Reading an antibody interface with an ArsR family regulator

This site on a bacterial ArsR family transcriptional regulator poses a mixed chemical problem. Glycines and prolines lie among leucines and charged side chains, spread over helices, strands and loops, so a binder must cover nonpolar surface while accommodating the polar groups beside it.

The target sequence is: MAKALDPHCRAFQSAIDLLARPWTGLILGLLQGGPLRFSELEERAQGVGAKTLSARLKELEARDVVARHVEAGPPVRVRYALTPRGQAFEGVAAAIERWGRVLVAEEAGPRAKTR

The starting antibody Fv is: VH: QVQLQQPGAELVKPGASVKLSCKASGYSFAIYYMNWVKQRPGQGLEWIGNVYPGNGDTNYNEKFKNKATLTVDTSSSTAYMQLSSLTSDDSAFYYCVRINIWEPSYWGQGTLVTVSA VL: EIVMTQAAPSVPVTPGESVSISCRSSKSLLGFLGLIRLNWFLQRPGQSPQLLIYRASVRASGVPDRFSGSGSETAFTLRTSRVEAEDVGVYYCMQHSSFSSTFGSGTKLELK

A model of the two together, with the target as the first chain:
């Protein structure tokens, strides 16, 4: 029945909508490498501003994809990490990376490099 | 500073089980995978598996899936590996290791398990 | 599973020589943002493994600058210039991920 496909379309669309937010895929990909502080995320996600990064992290926290972990002590330190729900992104990230390499190699022209 | 503390040795009999410990300090235990590695004397390194302490999720090398059980106690920042049905092939050093892409790996000093009748 | 191959089981050296140790992976290790999940370890006799290089080319803190790592995708090299007695031991490459990690078989650096 056509109605049985509606939940499938909603799940797919939900994932696409999440990744369509600027910087979201990059933030998730960076956190696949391990926990990072806000400043480390900002540094590695070159071009993102602190306001945008903060907003994206709050959105990801609200969806239980990213966890904000506070370490006690002087000074108090904050790290962001993927939750178990967020860890499931690893396979998607790998596929995006492969496709991105194809897109960049095409733009590089006849002297395309292996990177 | 990151430290992983392991007991130096365990002497066990064939057919028994042993539970090895790895006490972590100097970092947020709950959010970093803990890995376990086997090394028989004079031989190479083998990855056994890992555990995510925040929820206890595990991944195993298929070779060790029916030999090792990885658990954690987050309140004491301690990771555990239980080895079951011990044989002489299980006599080895066993290391805990914190591994990720952004930071250097940190190794415990290893526990020498000796399986002897 | 990603297989890590170190074709040379041992390399005899004279102190002061430069040496290269090779490692090859069965699949590309090139990951997100060009990051390579490849570590090099040295295990000296009677000791636990010591990290030398991570991300294929980043030297760990306290490791002498005579050690360097290079490589891309599936072929990786650890180089050490002017070998010293303390460099004797077994060198392992390792690929890692959140789901699985694999070591090479090791290359023993021996004094002639």
């Amino acid at each position: 029945m056509a109605k049985a496909l509606d939940p499938h379309c909603r799940a797919f669309q939900s994932a696409i909508d999440l990744l369509a937010r600027p910087w979201t895929g990059l933030i998730l990909g960076l956190l696949q490498g391990g926990p990072l502080r806000f400043s480390e995320l900002e540094e590695r996600a070159q071009g993102v501003g602190a306001k945008t990064l903060s907003a994206r992290l709050k959105e990801l926290e609200a969806r239980d994809v990213v966890a904000r972990h506070v370490e006690a002590g002087p000074p108090v330190r904050v790290r962001y990490a993927l939750t178990p729900r967020g860890q499931a992104f690893e396979g998607v990230a790998a596929a995006i990376e492969r496709w991105g390499r194809v897109l960049v190699a095409e733009e590089a022209g006849p002297r395309a490099k292996t990177r | 500073q990151v430290q992983l503390q392991q007991p130096g040795a365990e002497l066990v009999k064939p057919g028994a089980s042993v539970k090895l410990s790895c006490k972590a300090s100097g970092y947020s235990f709950a959010i970093y995978y803990m890995n376990w590695v086997k090394q028989r004397p004079g031989q190479g390194l083998e990855w056994i598996g890992n555990v995510y302490p925040g929820n206890g999720d595990t991944n195993y090398n298929e070779k060790f899936k029916n030999k090792a059980t990885l658990t954690v106690d987050t309140s004491s920042s301690t990771a555990y590996m239980q080895l079951s049905s011990l044989t002489s092939d299980d006599s080895a050093f066993y290391y805990c290791v914190r591994i990720n892409i952004w930071e250097p790996s940190y190794w415990g000093q290893g526990t020498l398990v000796t399986v002897s009748a | 599973e990603i297989v890590m191959t170190q074709a040379a089981p041992s390399v005899p050296v004279t102190p002061g020589e430069s040496v290269s140790i090779s490692c090859r992976s069965s699949k590309s290790l090139l990951g997100f943002l060009g990051l390579i999940r490849l570590n090099w370890f040295l295990q000296r006799p009677g000791q636990s493994p010591q990290l030398l290089i991570y991300r294929a080319s980043v030297r760990a803190s306290g490791v002498p600058d005579r050690f360097s790592g290079s490589g891309s995708e599936t072929a990786f090299t650890l180089r050490t210039s002017r070998v010293e007695a303390e460099d004797v031991g077994v060198y392992y490459c390792m690929q890692h991920s959140s789901f699985s990690s694999t070591f090479g078989s090791g290359t023993k650096l021996e004094l002639k």

Residues are numbered sequentially along each chain, without an antibody numbering scheme. Every structure and binding outcome described here is a computational prediction, not a measurement. Each design is compared with the best one so far, called the template.

The first design makes the light-chain substitution Ser97→Thr in CDR-L3, where the serine only grazes the target's Glu90. Should it be adopted, the target is predicted to be held about equally tightly. Threonine also just brushes Glu90, so its extra methyl probably has little to act on. The starting design remains the template.

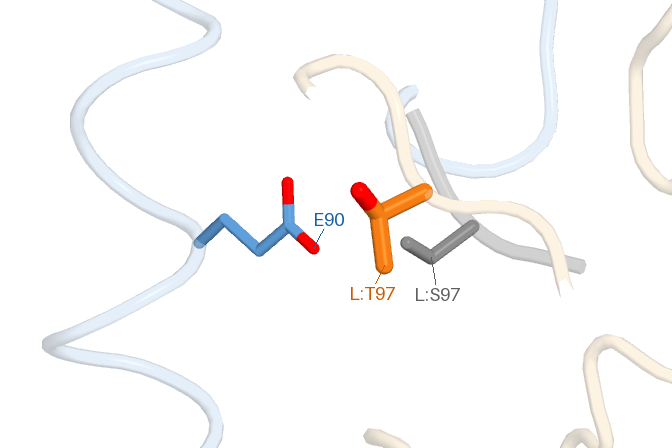
Light-chain Ser97→Thr beside target Glu90, with the old side chain gray, the new one orange and the target blue. The close-ups each come from a single predicted structure, whose polar contacts are dashed; the text follows the consensus of the predictions, so the two can differ.

Heavy-chain Ile101→Ala shortens a CDR-H3 residue that rests against the target's Gly33 and shares a backbone-to-backbone hydrogen bond with it. The predicted effect on affinity is beneficial. Alanine keeps both interactions. Elsewhere, heavy-chain Glu103 gains a salt bridge to target Arg79, and the backbone of light-chain Leu33 gains a hydrogen bond to target Glu97. A backbone contact needs no large side chain, and removing bulk may let the surrounding loops settle better. This design becomes the template.

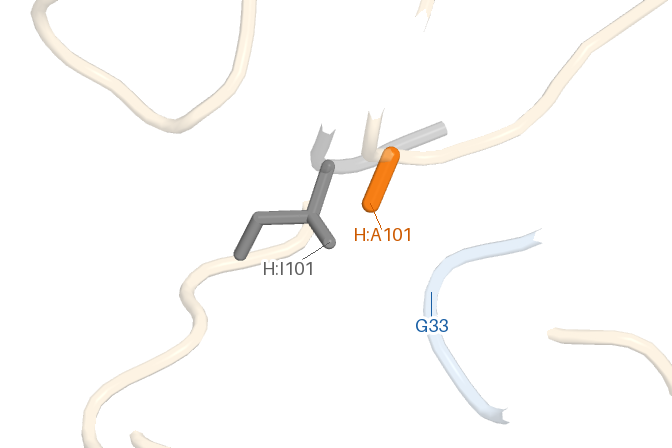
Heavy-chain Ile101→Ala beside target Gly33.

Heavy-chain Asp57→Ser removes a charge from CDR-H2, where the aspartate lies against the target's Pro84. Against the template, predicted binding is a tie. Serine meets the same proline, which suggests that this contact does not need the carboxylate. The substitution is not kept.

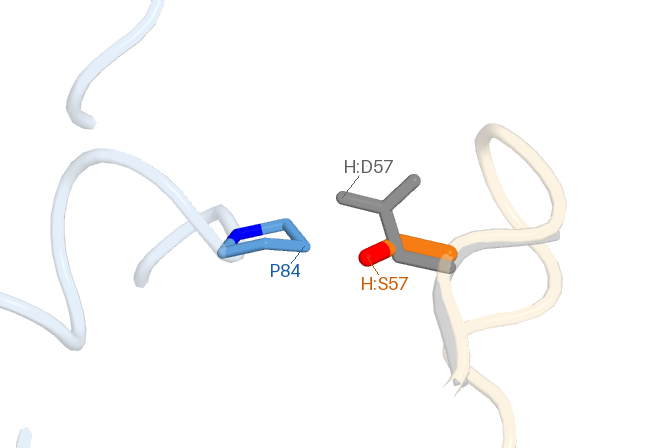
Heavy-chain Asp57→Ser beside target Pro84.

Light-chain Phe32→Val replaces a CDR-L1 ring that covers the target's helical residues Gly25, Gly29, Ala93 and Glu97. With valine, the computed affinity stays about where it was. The smaller side chain reaches only Gly29 and Ala93, while light-chain Arg37 gains a salt bridge to target Glu90. Either the outer contacts of the ring add little or the new bridge offsets their loss. The template keeps phenylalanine.

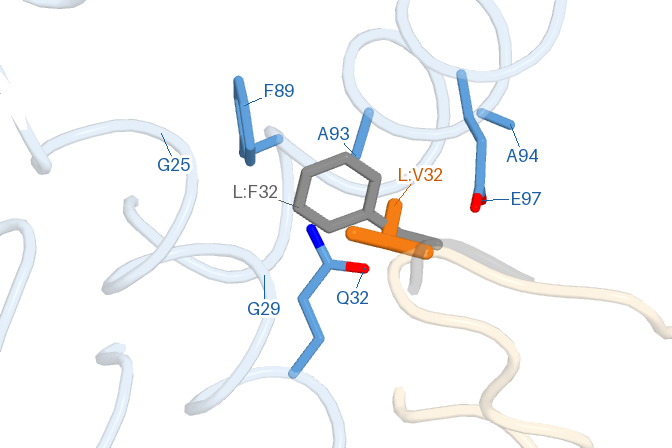
Light-chain Phe32→Val among target residues including Gly25, Gly29, Ala93 and Glu97.

The next design combines heavy-chain Asn55→Asp and Asp57→Gly with light-chain Ser98→Tyr. In the template, Asn55 skims the target's Pro84, Asp57 sits against it, and Ser98 touches and hydrogen-bonds to target Gln87. Should these substitutions be adopted, the target is expected to be held more weakly. Asp55 remains marginal and Gly57 makes no lasting contact. Tyr98 lies against target Gln32 and Gln87 and hydrogen-bonds to the target backbone at Leu31 and Gln32. Heavy-chain Tyr33 now bonds to Gln87, and light-chain Arg37 pairs with target Glu90. The tyrosine's bulk, the glycine's flexibility or the relocated charge could outweigh these gains, but their effects cannot be separated here. None is carried forward.

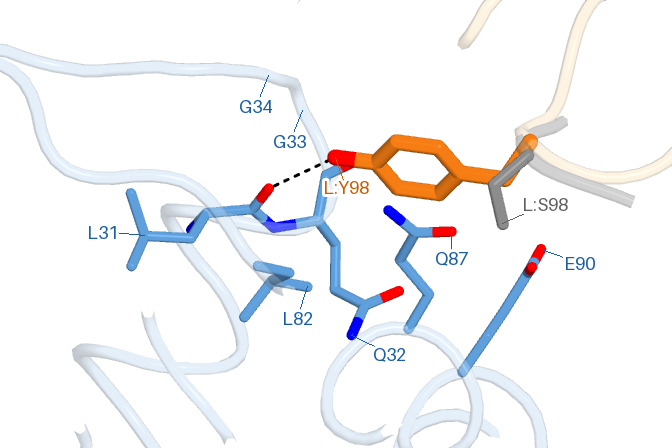
Light-chain Ser98→Tyr among target residues including Leu31, Gln32 and Gln87.

Heavy-chain Ile31→Leu and Tyr32→His, both in CDR-H1, come together with light-chain Phe32→Ser. The isoleucine contacts target Pro35, His69, Arg79 and Ala81. The tyrosine touches Pro35 and Arg79 and hydrogen-bonds to the latter, and the phenylalanine covers the helical patch around target Gly29. The modelled effect on affinity is detrimental. Leucine keeps the isoleucine's partners and adds target Ala67 and Tyr80, but histidine retains only Pro35, and serine trades nonpolar contact for a hydrogen bond to the Gly29 backbone. The losses at the two aromatic positions are plausible causes, though neither is isolated. The template stands.

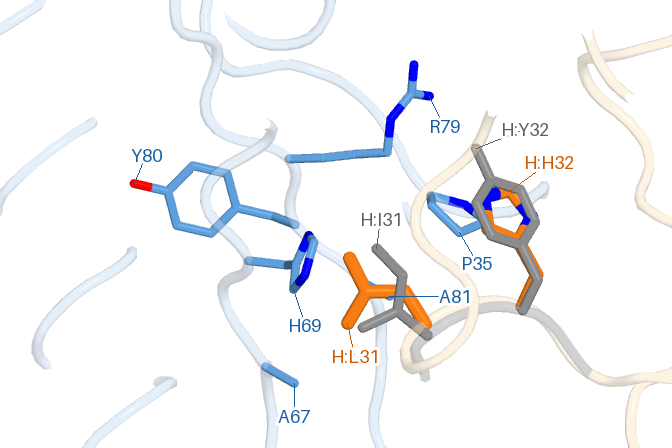
Heavy-chain Ile31→Leu and Tyr32→His with target Pro35, Ala67, His69, Arg79, Tyr80 and Ala81.

Light-chain Ser98→Phe, made alone, replaces the serine that hydrogen-bonds to target Gln87. In predicted binding, the advantage goes to the template, which is retained. The ring contacts target Gln32, Leu82 and Gln87 but cannot supply the hydrogen bond. Light-chain Phe99 also loses its contact with target Glu90, although light-chain Arg37 gains the salt bridge there. Together with the tyrosine design, this suggests that a large ring at position 98 disturbs the fit of CDR-L3.

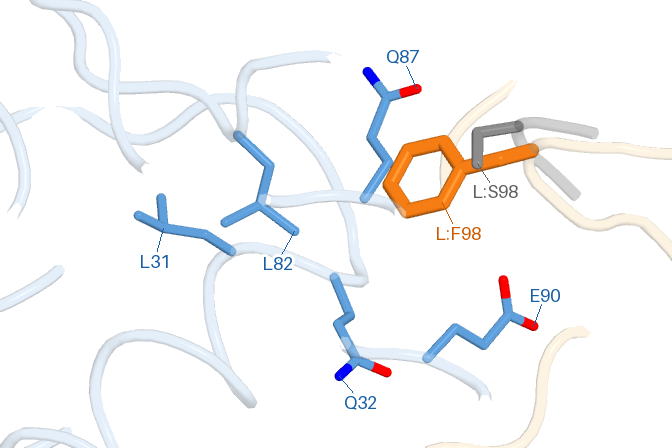
Light-chain Ser98→Phe with target Leu31, Gln32, Leu82, Gln87 and Glu90.

Heavy-chain Ile31→Phe puts a ring where isoleucine meets the target's Pro35 and its strand residues His69, Arg79 and Ala81. With this substitution, the predicted affinity falls. Phenylalanine keeps His69 and Ala81 and reaches target Ala67, but leaves Pro35 and Arg79. The hydrogen bonds from heavy-chain Ser28 to target Glu71 and from light-chain Leu33 to target Glu97 also disappear. The ring may be too bulky to fit without shifting the binder, and isoleucine stays.

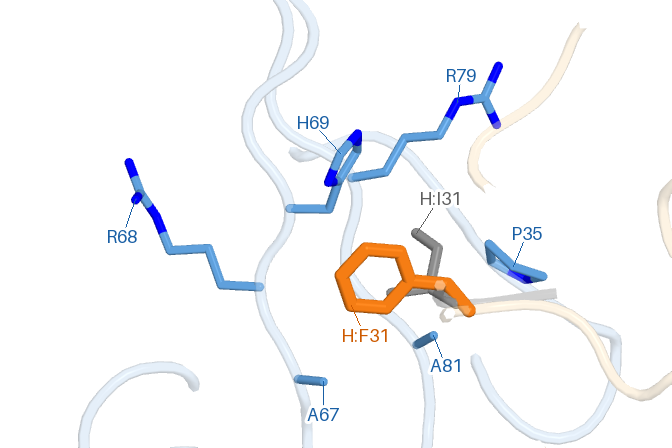
Heavy-chain Ile31→Phe among target residues including Pro35, Ala67, His69, Arg79 and Ala81.

Another design joins heavy-chain Ile31→Thr and Glu103→Arg to light-chain Leu33→Phe. Ile31 sits on the strand patch just described, and Glu103 forms the salt bridge with target Arg79. Leu33 lies against target Leu26, Gly29 and Leu30, with its backbone bonded to Glu97. Should the set be adopted, the target is predicted to be held far more weakly. The modelling finds no reliable placement for the binder, so the new contacts are unknown. Turning an acidic partner of Arg79 into another arginine could cause repulsion, but either of the other substitutions may also contribute. All are dropped.

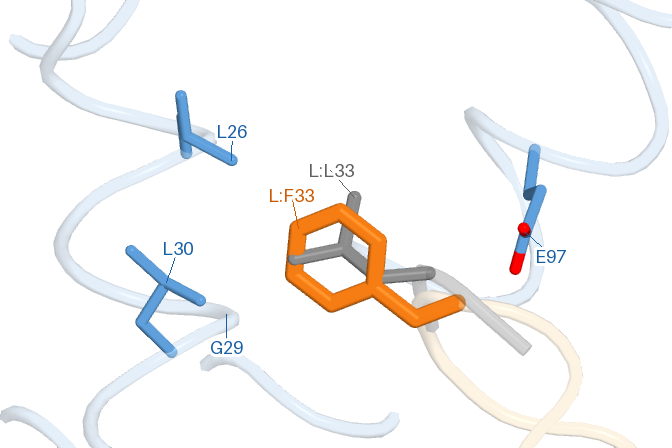
Light-chain Leu33→Phe with target Leu26, Gly29, Leu30 and Glu97.

Heavy-chain Tyr52→Trp enlarges a CDR-H2 ring that rests on the target's Pro84. The expected effect on affinity is beneficial. Tryptophan keeps that contact and extends to target Ala67 and Thr83, although light-chain Phe99 loses touch with target Glu90. The broader indole probably covers this junction of strand, loop and helix more fully. The design, now carrying heavy-chain Trp52 and Ala101, becomes the template.

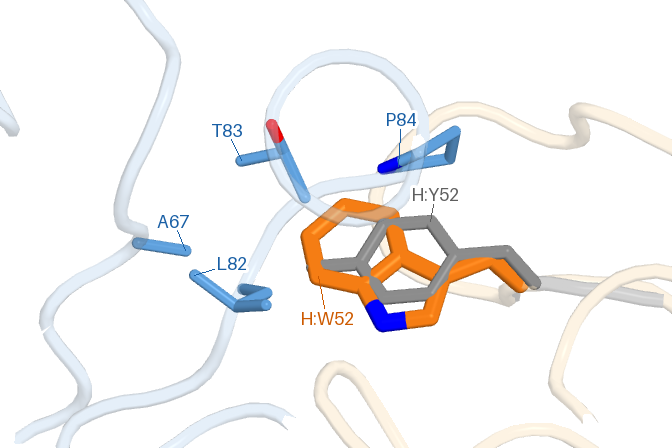
Heavy-chain Tyr52→Trp with target Ala67, Leu82, Thr83 and Pro84.

Heavy-chain Ser28→Gly, Ile31→Leu and Tyr32→Leu all alter CDR-H1. In this template the serine hydrogen-bonds to target His69 and Glu71, the isoleucine occupies its strand patch, and the tyrosine contacts target Pro35 and Arg79. In computed binding, the template has a large advantage and is kept. Gly28 offers only a backbone hydrogen bond to Glu71, Leu31 keeps the isoleucine's partners, and Leu32 loses Arg79, while heavy-chain Asn55 gains contact with target Pro84. Loss of the serine hydroxyl and the tyrosine ring may explain the result, although a cost from leucine at position 31 cannot be excluded.

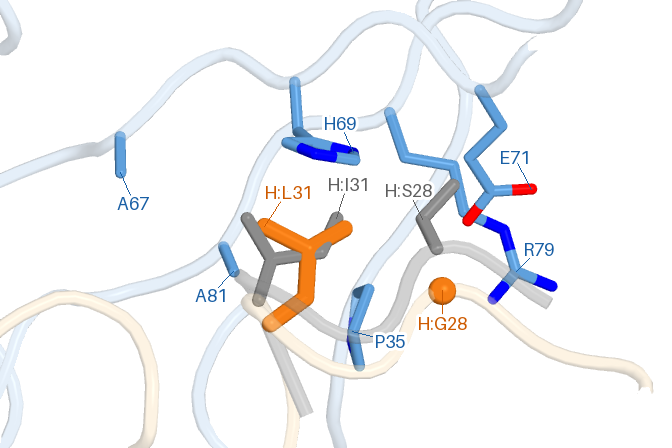
Heavy-chain Ile31→Leu and Ser28→Gly among target residues including Pro35, His69, Glu71 and Arg79.

Heavy-chain Asp57→Ala is combined with light-chain Gly31→Thr and Ser98→Ala. The aspartate lies against target Pro84, the glycine hardly reaches target Glu97, and the serine hydrogen-bonds to target Gln87. With these substitutions, the predicted affinity rises. Ala57 still meets Pro84, Thr31 remains peripheral, and Ala98 touches Gln87 without the hydrogen bond. Heavy-chain Asn55 gains contact with Pro84, while heavy-chain Trp102 and light-chain Arg37 lose hydrogen bonds to the target backbone at Gly33 and Gln32, respectively. The contacts do not readily explain the gain, and no single substitution can be credited. All three enter the template.

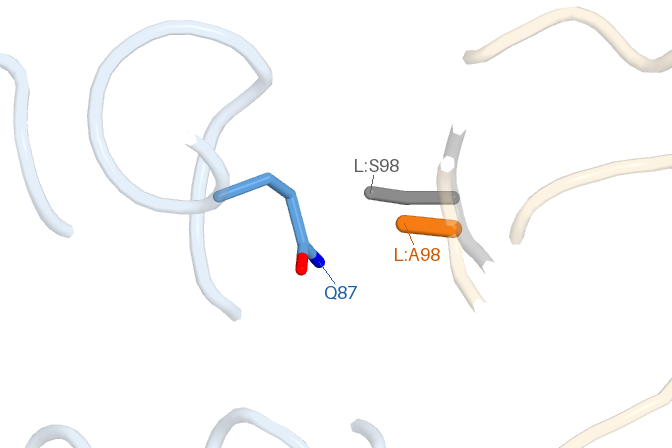
Light-chain Ser98→Ala beside target Gln87.

Heavy-chain Asn100→Thr changes a CDR-H3 residue that lies against the target's loop at Gly34. Should it be adopted, the target is expected to be held about as tightly as before. Threonine keeps that contact, heavy-chain Trp102 regains its backbone bond to target Gly33, and heavy-chain Asn55 slips off target Pro84. The two side chains are similar in size and seem to serve equally well. The template retains asparagine.

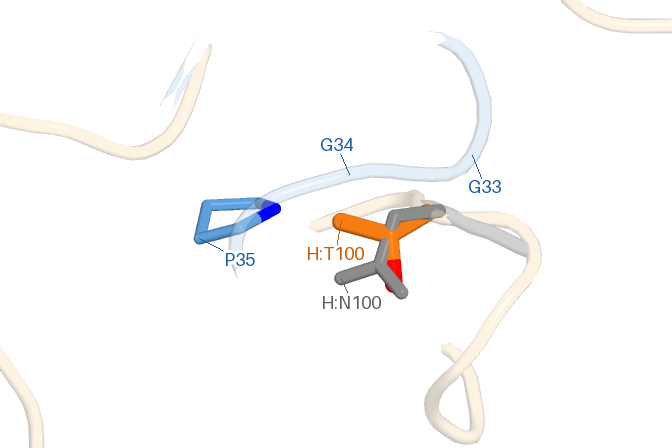
Heavy-chain Asn100→Thr with target Gly33, Gly34 and Pro35.

Heavy-chain Tyr33→Gln replaces a CDR-H1 ring that leans on the target's Gln87. The predicted effect on affinity is detrimental. The new glutamine scarcely reaches Gln87, suggesting that a flexible amide cannot replace the broad, rigid face of the ring. Tyrosine stays.

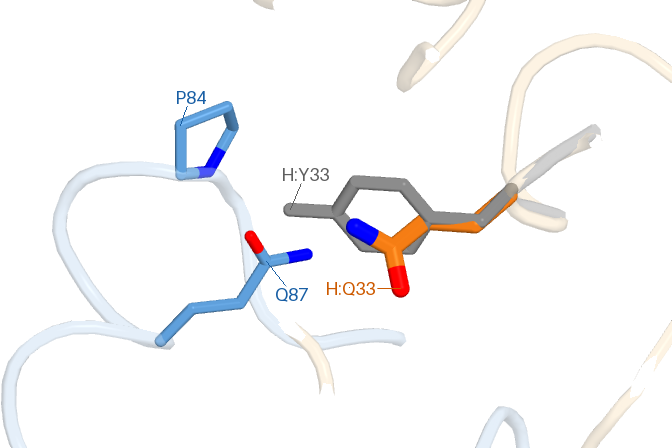
Heavy-chain Tyr33→Gln with target Pro84 and Gln87.

Heavy-chain Asn55→Ser shortens a CDR-H2 residue that now rests against target Pro84. Against the template, modelled binding is a tie. Serine only grazes the proline, while heavy-chain Tyr32 gains a hydrogen bond to target Arg79. The asparagine's contact may be minor, or the two changes may balance. The template is unchanged.

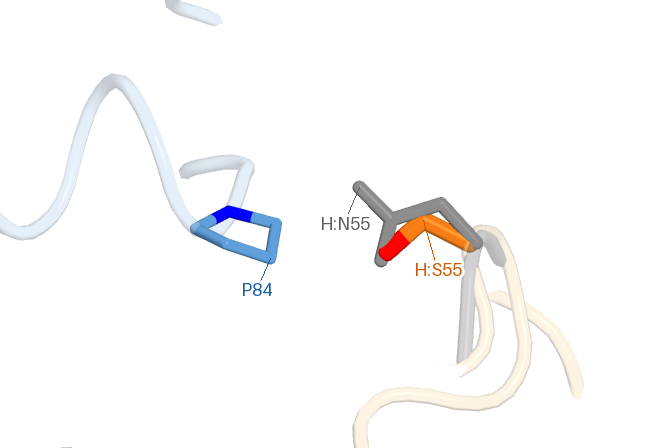
Heavy-chain Asn55→Ser beside target Pro84.

The best design overall carries heavy-chain Tyr52→Trp, Asp57→Ala and Ile101→Ala with light-chain Gly31→Thr and Ser98→Ala. It is predicted to bind far better than the starting design, and its interface is modelled with confidence.

Its sequence is: VH: QVQLQQPGAELVKPGASVKLSCKASGYSFAIYYMNWVKQRPGQGLEWIGNVWPGNGATNYNEKFKNKATLTVDTSSSTAYMQLSSLTSDDSAFYYCVRINAWEPSYWGQGTLVTVSA VL: EIVMTQAAPSVPVTPGESVSISCRSSKSLLTFLGLIRLNWFLQRPGQSPQLLIYRASVRASGVPDRFSGSGSETAFTLRTSRVEAEDVGVYYCMQHSAFSSTFGSGTKLELK

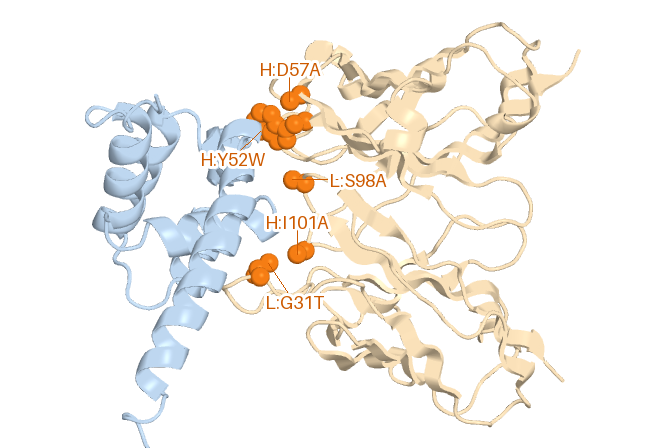
The whole final complex, with the target pale blue, the binder pale orange and the side chains that differ from the start as orange spheres.

The predictions favor a binder whose CDR-H3 lies along the target's Gly33 and Gly34, with a small side chain at heavy-chain 101 and its backbone hydrogen bond intact. Beside it, heavy-chain Trp102 contacts target Leu30, Gly33, Gly34, Leu36 and Arg44, though no substitution tests its importance. Broad rings are favored at heavy-chain 52, over target Pro84, and at heavy-chain 33, against target Gln87. On the target's strands, the favored combination is heavy-chain Ser28 for hydrogen bonding, Ile31 for aliphatic contact and Tyr32 against target Arg79. Light-chain 32 and 33 supply nonpolar cover for the helices, with valine tolerated at 32, and light-chain 98 is best kept small.

The predictions disfavor large rings at heavy-chain 31 and light-chain 98, even where they reach new target residues. From combined substitutions only, they also caution against stripping the polar and aromatic contacts from CDR-H1 or placing a positive charge at heavy-chain 103, opposite target Arg79. The modest single substitutions at heavy-chain 55, 57 and 100 and light-chain 97 make little difference to predicted binding.